The binder covered a patch of trehalose 6-phosphate phosphatase from Noviherbaspirillum where helices, loops and a short stretch of strand place acidic side chains around an exposed phenylalanine. All structures and binding effects described here were computed, not measured.

Target sequence: MANPFFDQGVQDLLELVRPGMLCAFDFDGTLAPIVADPSDARIPAPILRRLAALTEFTPVAVITGRSVEDVSLRLDFFPEYVIGNHGIEGMPGQETQEELYRLTCQDWLKRLQAALQAQDLASAAWIEDKTFSLSIHYRMAQDLSRTEARLRRLIRQQLPDAEIVDGKCVFNVLPGGAPCKGDALEMLRHTISAPSVIYVGDDVTDESVFRLPREDLLTIRIEDAPDTAAQYYLQRQEQVIDLLDMLLHRLSEILLDKAGSHPAP

Starting minibinder, 86 residues: MIVTINAKDAKRLIRAVARQFRHHLSLYNLELDEEALEELLKYFDNEADKEVVRLLFDVVETDGTVEVDVDGLSPKMQKIFNRLNR

The two are predicted to dock like this:
């Protein structure tokens, strides 16, 4: 569905890059390779160096399903914005609403734990309590298709008001009306008046960004996928290095051109 | 080790500290005021850490600089400060 970025997207990137642009990234599978134990996720040094350099040119945001606290342990650089829990956590001025989501998720956790036990699913799935959302992991299930179907039915029966966002062998369960990653990106863009945005992601939760109107927004997925709304894809996660190099080079060119045209500060 | 911290780096450090010590302070992403400082300090029990947090907020407010002895801070704070040397 998407087009290969290095074959067809480079010119769009060069035209998109402007001073003050927002560079936004998912964490898992995008900045950090997918690993067996999520607590081991790390940004590789070549990517880390380029992200640190990028923050000197333009606003950088990390928008992730992880909690802000958890992902922050893994960010060895200074992104200007960190948005966690799929867009729910870390948005300016949202403290009261965040507390209401926390209480909702507390109640939902109790209900889901009871329902998993009652339906004999507790050995096939486990619930991650992320404070402002829940994630139900079933990668360990013997029959993934059957377990997926049973869990989806259980969640819809127990939590009719919840939003379900699929991930790789996981259901993300979000309070109804809570912002998704797309909402968070749009709010952030407005707050900082960014003239253009690049977003890079790798998972179904990033599709809420990929479906946004393509008005000075470039969307790139790690690897192609059926039914992705992303404009472009990278064949491998490691190619984020080459993407970051293009961003850095183009931003540097623009600064040199502006310095040559007008006195620089 | 003594480092000189300007307002830009102070903002980066405050945000990193708030994210790692108390993730409910979303206001620290945009506004660093006296209310944010008072709320953040509740999550510290190390006096050197608290004093540095106060100094960082003052540097932001005054657009000034401060010298910080990083070796005197808790290990968690030292790790955050070391990101500046990248």
């Amino acid at each position: 569905m998407a087009n290969p970025f290095f074959d067809q997207g480079v010119q769009d990137l060069l035209e998109l890059v402007r001073p003050g642009m927002l560079c936004a990234f998912d964490f898992d599978g995008t900045l950090a390779p997918i690993v067996a134990d999520p607590s081991d996720a790390r940004i590789p040094a070549p990517i880390l160096r380029r992200l640190a350099a990028l923050t000197e040119f333009t606003p950088v945001a990390v928008i992730t399903g992880r909690s802000v606290e958890d992902v922050s342990l893994r960010l060895d650089f200074f992104p200007e914005y960190v948005i966690g829990n799929h867009g729910i956590e870390g948005m300016p001025g949202q403290e009261t609403q965040e507390e209401l989501y926390r209480l909702t998720c507390q109640d939902w956790l109790k209900r889901l734990q009871a329902a998993l036990q009652a339906q004999d699913l507790a050995s096939a799935a486990w619930i991650e309590d992320k404070t402002f959302s829940l994630s139900i992991h079933y990668r360990m299930a013997q029959d993934l298709s059957r377990t997926e179907a049973r869990l989806r039915r259980l969640i819809r029966q127990q939590l009719p008001d919840a939003e379900i966002v699929d991930g790789k062998c996981v259901f993300n369960v979000l309070p109804g009306g809570a912002p998704c990653k797309g909402d968070a990106l749009e709010m952030l863009r407005h707050t900082i008046s960014a003239p253009s945005v690049i977003y890079v992601g790798d998972d179904v939760t990033d599709e809420s960004v990929f479906r946004l109107p393509r008005e000075d927004l470039l969307t790139i997925r790690i690897e192609d996928a059926p039914d992705t709304a992303a404009q472009y894809y990278l064949q491998r996660q490691e190619q984020v290095i080459d993407l970051l190099d293009m961003l850095l080079h183009r931003l540097s060119e623009i600064l040199l051109d502006k310095a040559g045209s007008h006195p620089a500060p | 080790m003594i480092v000189t911290i300007n307002a830009k780096d102070a903002k980066r450090l405050i945000r990193a500290v708030a994210r790692q010590f108390r993730h409910h302070l979303s206001l620290y992403n945009l506004e660093l005021d006296e209310e944010a400082l008072e709320e953040l300090l509740k999550y510290f029990d190390n006096e050197a850490d608290k004093e540095v947090v106060r100094l960082l907020f003052d540097v932001v407010e005054t657009d000034g600089t401060v010298e910080v002895d990083v070796d005197g801070l808790s290990p968690k704070m030292q790790k955050i400060f070391n990101r500046l040397n990248r």

Binder helices 1 and 4 met over target F78, and the loop after helix 1 reached toward target G90. Each round mutated the incumbent, the best design so far, and its mutations were discarded unless stated otherwise.

## Round 1

L13F, R15F, R19P and S26Y were combined. Binder L13 had touched target F78, R15 had paired with target E80, and S26 had grazed the surface. R19 had lain against target V68 and V82, hydrogen-bonding to the P79 and E80 backbone. Predicted affinity decreased sharply, and no reliable pose emerged. Proline probably disrupted helix 1 besides removing the arginine's bonds.

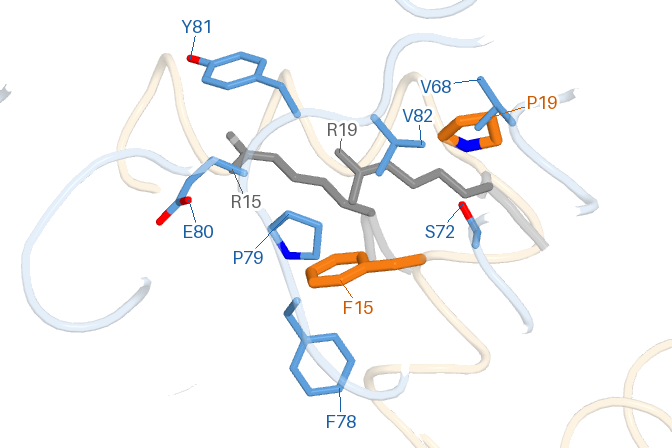
R19P and R15F near target V68, E80 and V82, with old side chains gray, new ones orange and target residues blue. These views use one predicted model apiece and draw its polar contacts as dashes; only those that persist from model to model count as bonds in the text.

## Round 2

H24K and R86Q altered loop residues that had brushed target F132 and rested on target D76, respectively. The variant was a better predicted binder and became the incumbent. K24 made no lasting contact, whereas Q86 settled against target L48, which may explain the gain.

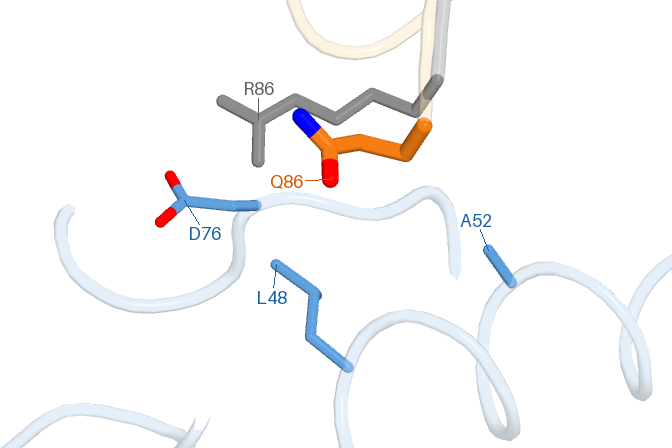
R86Q beside target L48, A52 and D76.

## Round 3

K8H replaced a salt-bridge partner of target E56, and Y28W enlarged a ring lying on target G90. The pair was predicted to be strongly deleterious. The binder could not be placed reliably; lost charge or excess bulk could have been responsible.

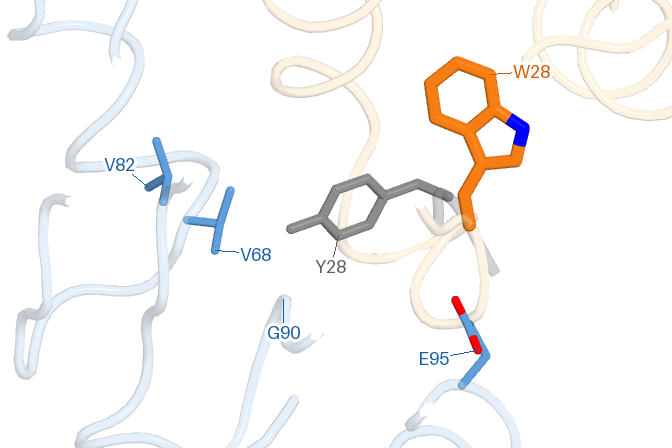
Y28W laid onto the earlier pose, near target V82 and G90.

## Round 4

R12K accompanied Y28V. Binder R12 had hydrogen-bonded to target T55, paired with E56 and leaned on F78, while Y28 had touched target G90. The modelled interface deteriorated. Lysine lost the bond to target T55, plausibly for lack of arginine's branched hydrogen-bonding group, and valine made no stable contact.

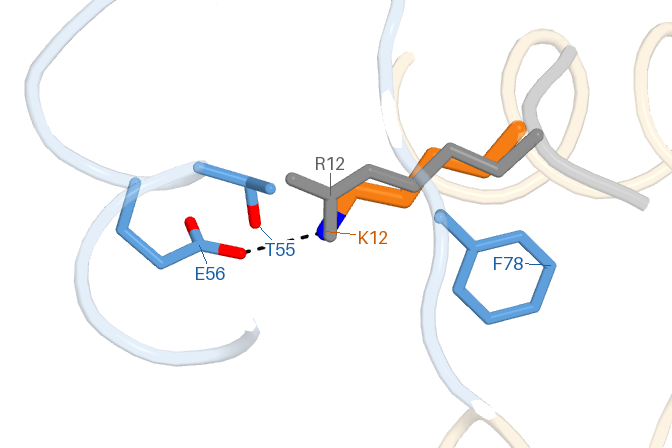
R12K with target T55, E56 and F78.

## Round 5

L27M and L30Y changed loop leucines that had met target E95, L30 only marginally. The mutations were predicted to be neutral. Neither new side chain engaged the target consistently, suggesting that the leucine contacts had contributed little.

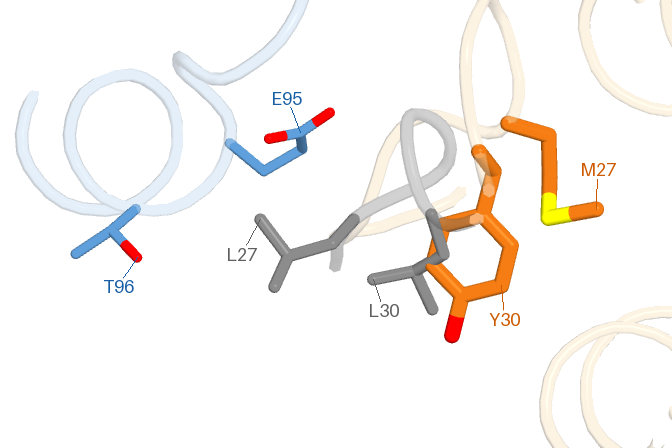
L30Y and L27M near target E95 and T96.

## Round 6

L13V, Q20V, S26D and L27P came together. Binder L13 had touched target F78, Q20 target S72 and L73, and L27 target E95; S26 had no steady partner. Predicted affinity increased, and all four were carried forward.

V13 still met target F78 and V20 target S72, while P27 lost contact and D26 sat near the like-charged target E95. Elsewhere, binder R19 and Y28 gained packing against target Y81, and Y28 bonded to the target G90 backbone. Proline may have reshaped the loop to seat Y28, although no mutation was isolated.

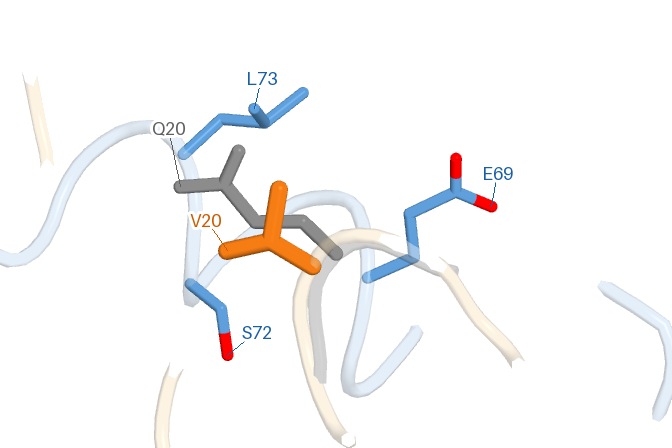
Q20V beside target E69, S72 and L73.

## Round 7

The mutations were A16G, R19Q, D26Y and K76Y. Binder A16 had touched target F78, R19 had spanned target V68 and P79 to V82, D26 had neighbored target E95, and K76 had engaged target E69 and L73. The result was a much poorer predicted binder. G16 and Y76 disengaged, Q19 retained only target V82, and V13 left target F78. Losing backbone bonds, packing and the K76 salt bridge apparently outweighed new Y26 contacts around target T96.

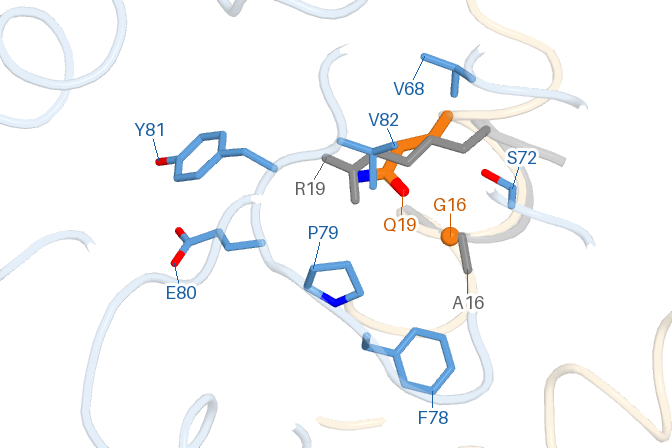
R19Q and A16G near target V68 and F78 to V82.

## Round 8

R22S and R83N removed two arginines. R22 had paired with target E69 and bonded to T131; R83 had lain along the target's F78 loop, bonding to the backbone of S72, L75 and F77. These changes were expected to hurt greatly, and gave no dependable pose. Short, neutral side chains presumably could not reach the same partners.

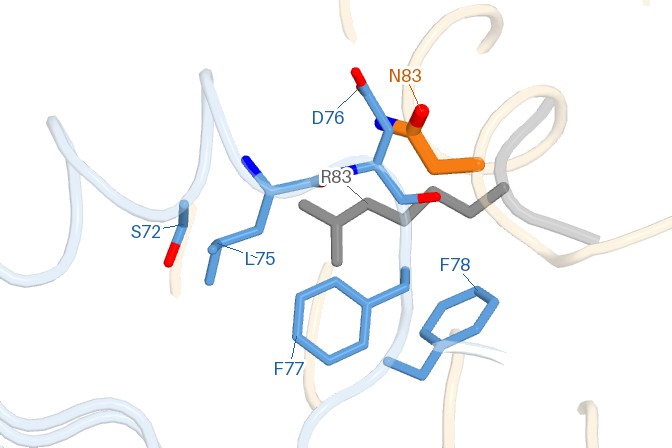
R83N laid onto the earlier pose, with target S72 and L75 to F78.

## Round 9

R12K and Y28V returned on the newer incumbent. R12 still engaged target T55, E56 and F78, but Y28 now met target Y81, P92 and the G90 backbone. Predicted affinity decreased. Packing and the salt bridge survived while the hydrogen bonds to target T55 and G90 disappeared, suggesting that one or both mattered.

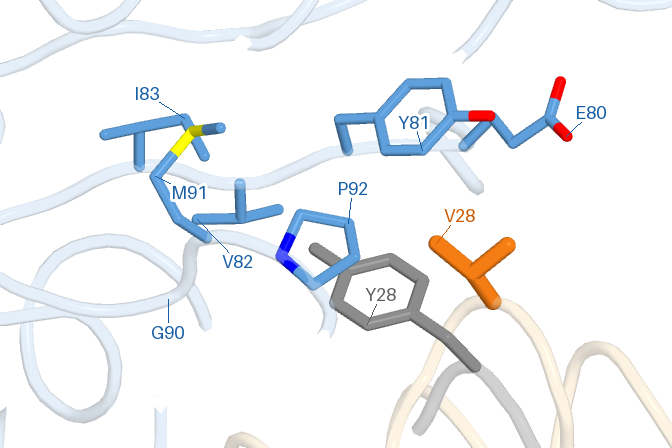
Y28V among target Y81, G90 and P92.

## Round 10

R12K, R22G, Y28F and R83I each replaced a hydrogen-bond donor, serving target T55, T131, G90 and the backbone around L75, respectively. The modelled interface deteriorated markedly. Those bonds vanished, as did the R22 salt bridge. F28 extended to target L188 and T191, and I83 stayed against target F78, but nonpolar packing seemed a poor substitute.

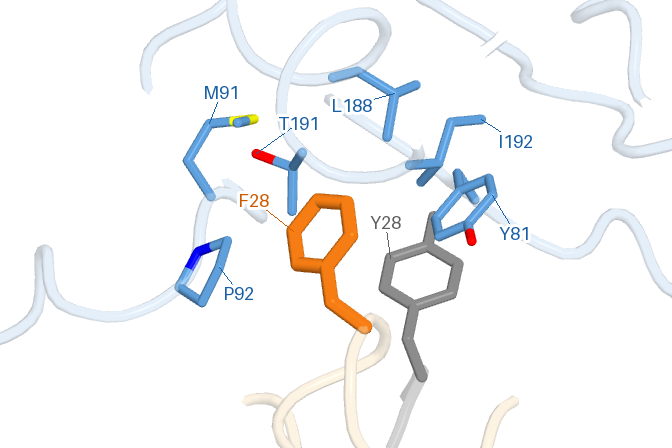
Y28F near target Y81, L188 and T191, with the old binder laid onto the new pose.

## Round 11

R12Y, Y28F, R83H and L84I changed the tyrosine bonded to target G90 and three residues bordering target F78. The set was predicted to be highly deleterious. With no trustworthy pose, contacts could not identify the cause.

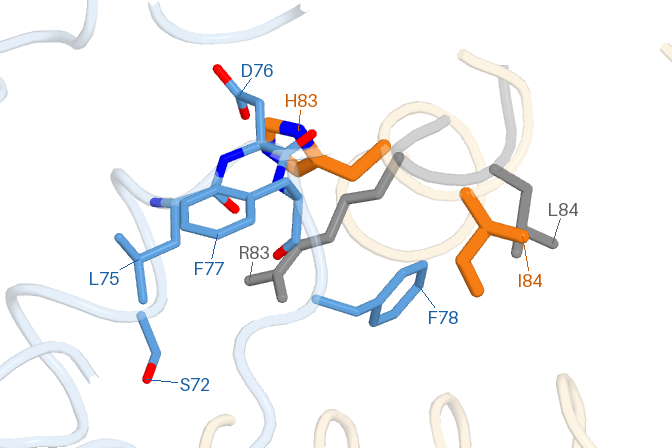
R83H and L84I laid onto the earlier pose, beside target L75 to F78.

## Round 12

D26R, Y28M, K76N and Q86V were introduced. Binder D26 had faced target E95, Y28 had bonded to target G90, K76 had paired with target E69, and Q86 had touched target L48 and A52. Predicted affinity decreased steeply, leaving the placement uncertain. Any benefit from reversing the charge at binder position 26 was presumably overwhelmed by the other changes.

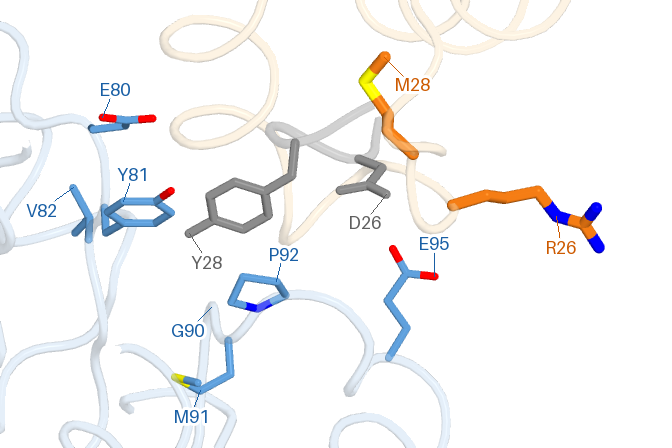
Y28M and D26R laid onto the earlier pose, near target Y81, G90 and E95.

## Round 13

R12K, V20L, Y28W and R83E altered residues contacting target T55, S72, G90 and the F78 loop, respectively. The combination was expected to hurt severely, and no binding mode was well defined. Glutamate cannot donate hydrogen bonds to backbone carbonyls and may have been repelled by target D76.

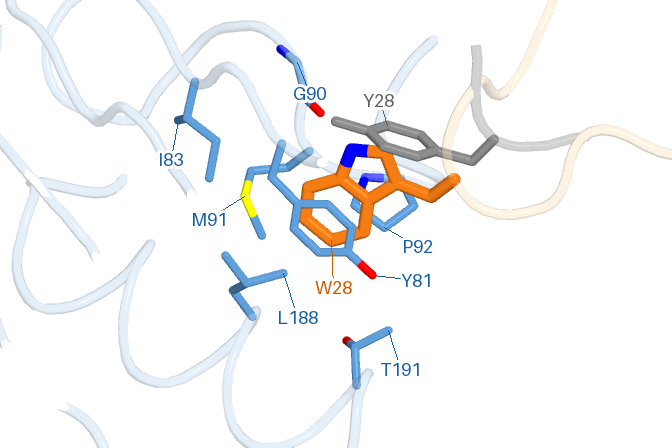
Y28W among target Y81, G90, P92 and L188.

## Round 14

R12W and I80E replaced binder residues flanking target F78, with R12 also holding target T55 and E56. A far poorer predicted binder resulted, without a credible pose. Placing a carboxylate against a phenyl ring was probably costly, as was removing the salt bridge.

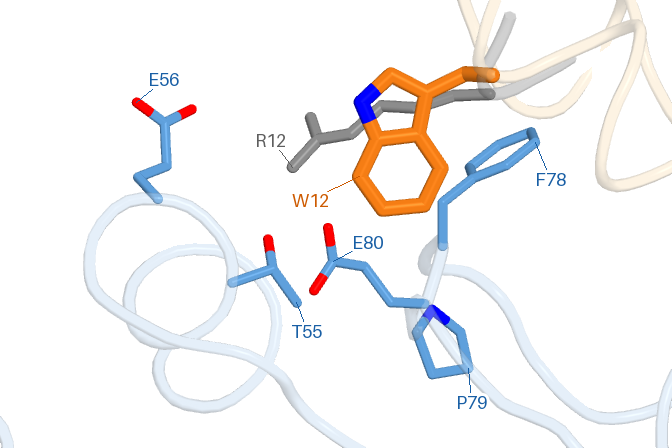
R12W with target T55, E56 and F78.

## Round 15

R12K, at the arginine bonded to target T55, was paired with A16M, at an alanine resting on target F78. The modelled interface deteriorated greatly. K12 lost that bond, and M16 touched target S72 as well as F78. Binder R83 separated from target L75 and R19 from target Y81, suggesting that methionine crowded its neighbors.

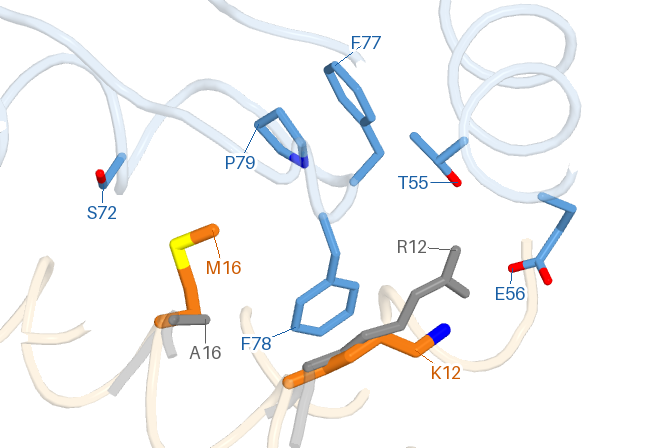
R12K and A16M near target T55, E56, S72 and F78.

## Round 16

R15N changed a residue now only skimming target E80, and R22E reversed a charge paired with target E69. The mutations were predicted to be strongly deleterious. The binder adopted a different pose, with N15 bonded to the target S72 backbone and E22 near target E95. Repulsion from target E69 may have driven the shift.

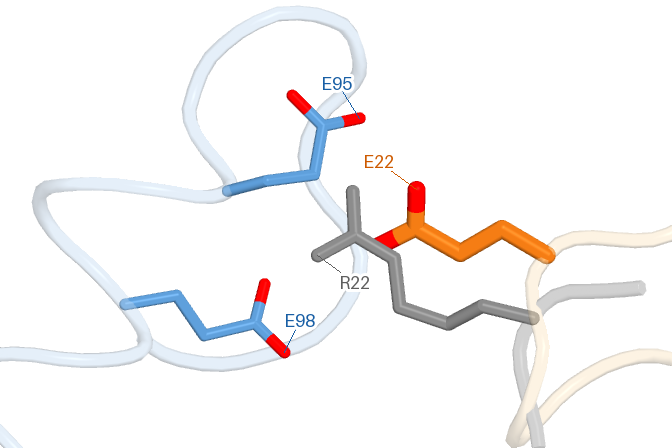
R22E near target E95 and E98, with the old binder laid onto the new pose.

## Round 17

R12K and R83F replaced the arginines bonded to target T55 and to the target backbone at S72, L75 and F77. Predicted affinity decreased. Those bonds were lost, but F83 lay against target L73 and D76 to F78, and this aromatic packing may have compensated in part.

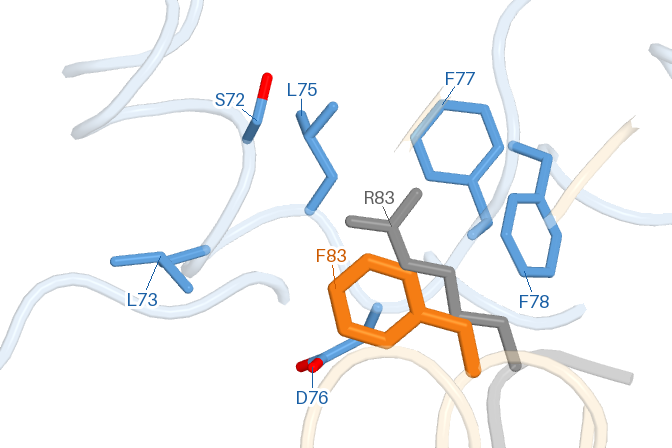
R83F beside target S72, L73 and L75 to F78.

## The resulting design

The round 6 design was the best overall, and a far better predicted binder than the start. It carried L13V, Q20V, H24K, S26D, L27P and R86Q.

Final sequence: MIVTINAKDAKRVIRAVARVFRHKLDPYNLELDEEALEELLKYFDNEADKEVVRLLFDVVETDGTVEVDVDGLSPKMQKIFNRLNQ

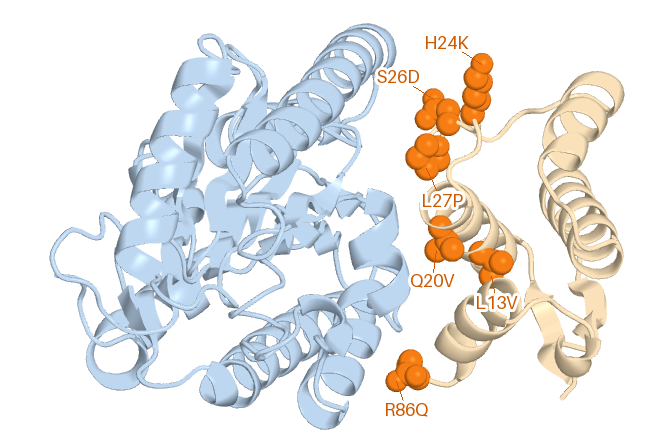
The final complex, with the target pale blue, the binder pale orange and side chains differing from the start as orange spheres.

Because mutations always came in groups, preferences at single positions remain inferences. The predictions favored a nonpolar enclosure of target F78 by binder V13, A16, I80 and L84, with alanine preferred to glycine or methionine at position 16. Around it they favored long hydrogen-bond donors: R12 for target T55 and E56, R19 and R83 for the exposed target backbone, and Y28, whose ring met target Y81 while its hydroxyl could reach G90. Positive charges completed the interface, with binder K8 facing target E56 and binder R22 and K76 facing target E69.

Binder loop positions 24, 27 and 30 appeared tolerant of change. The predictions disfavored designs with proline within helix 1, acidic residues at binder positions 22, 80 or 83, or extra hydrophobic packing obtained at the expense of hydrogen bonds.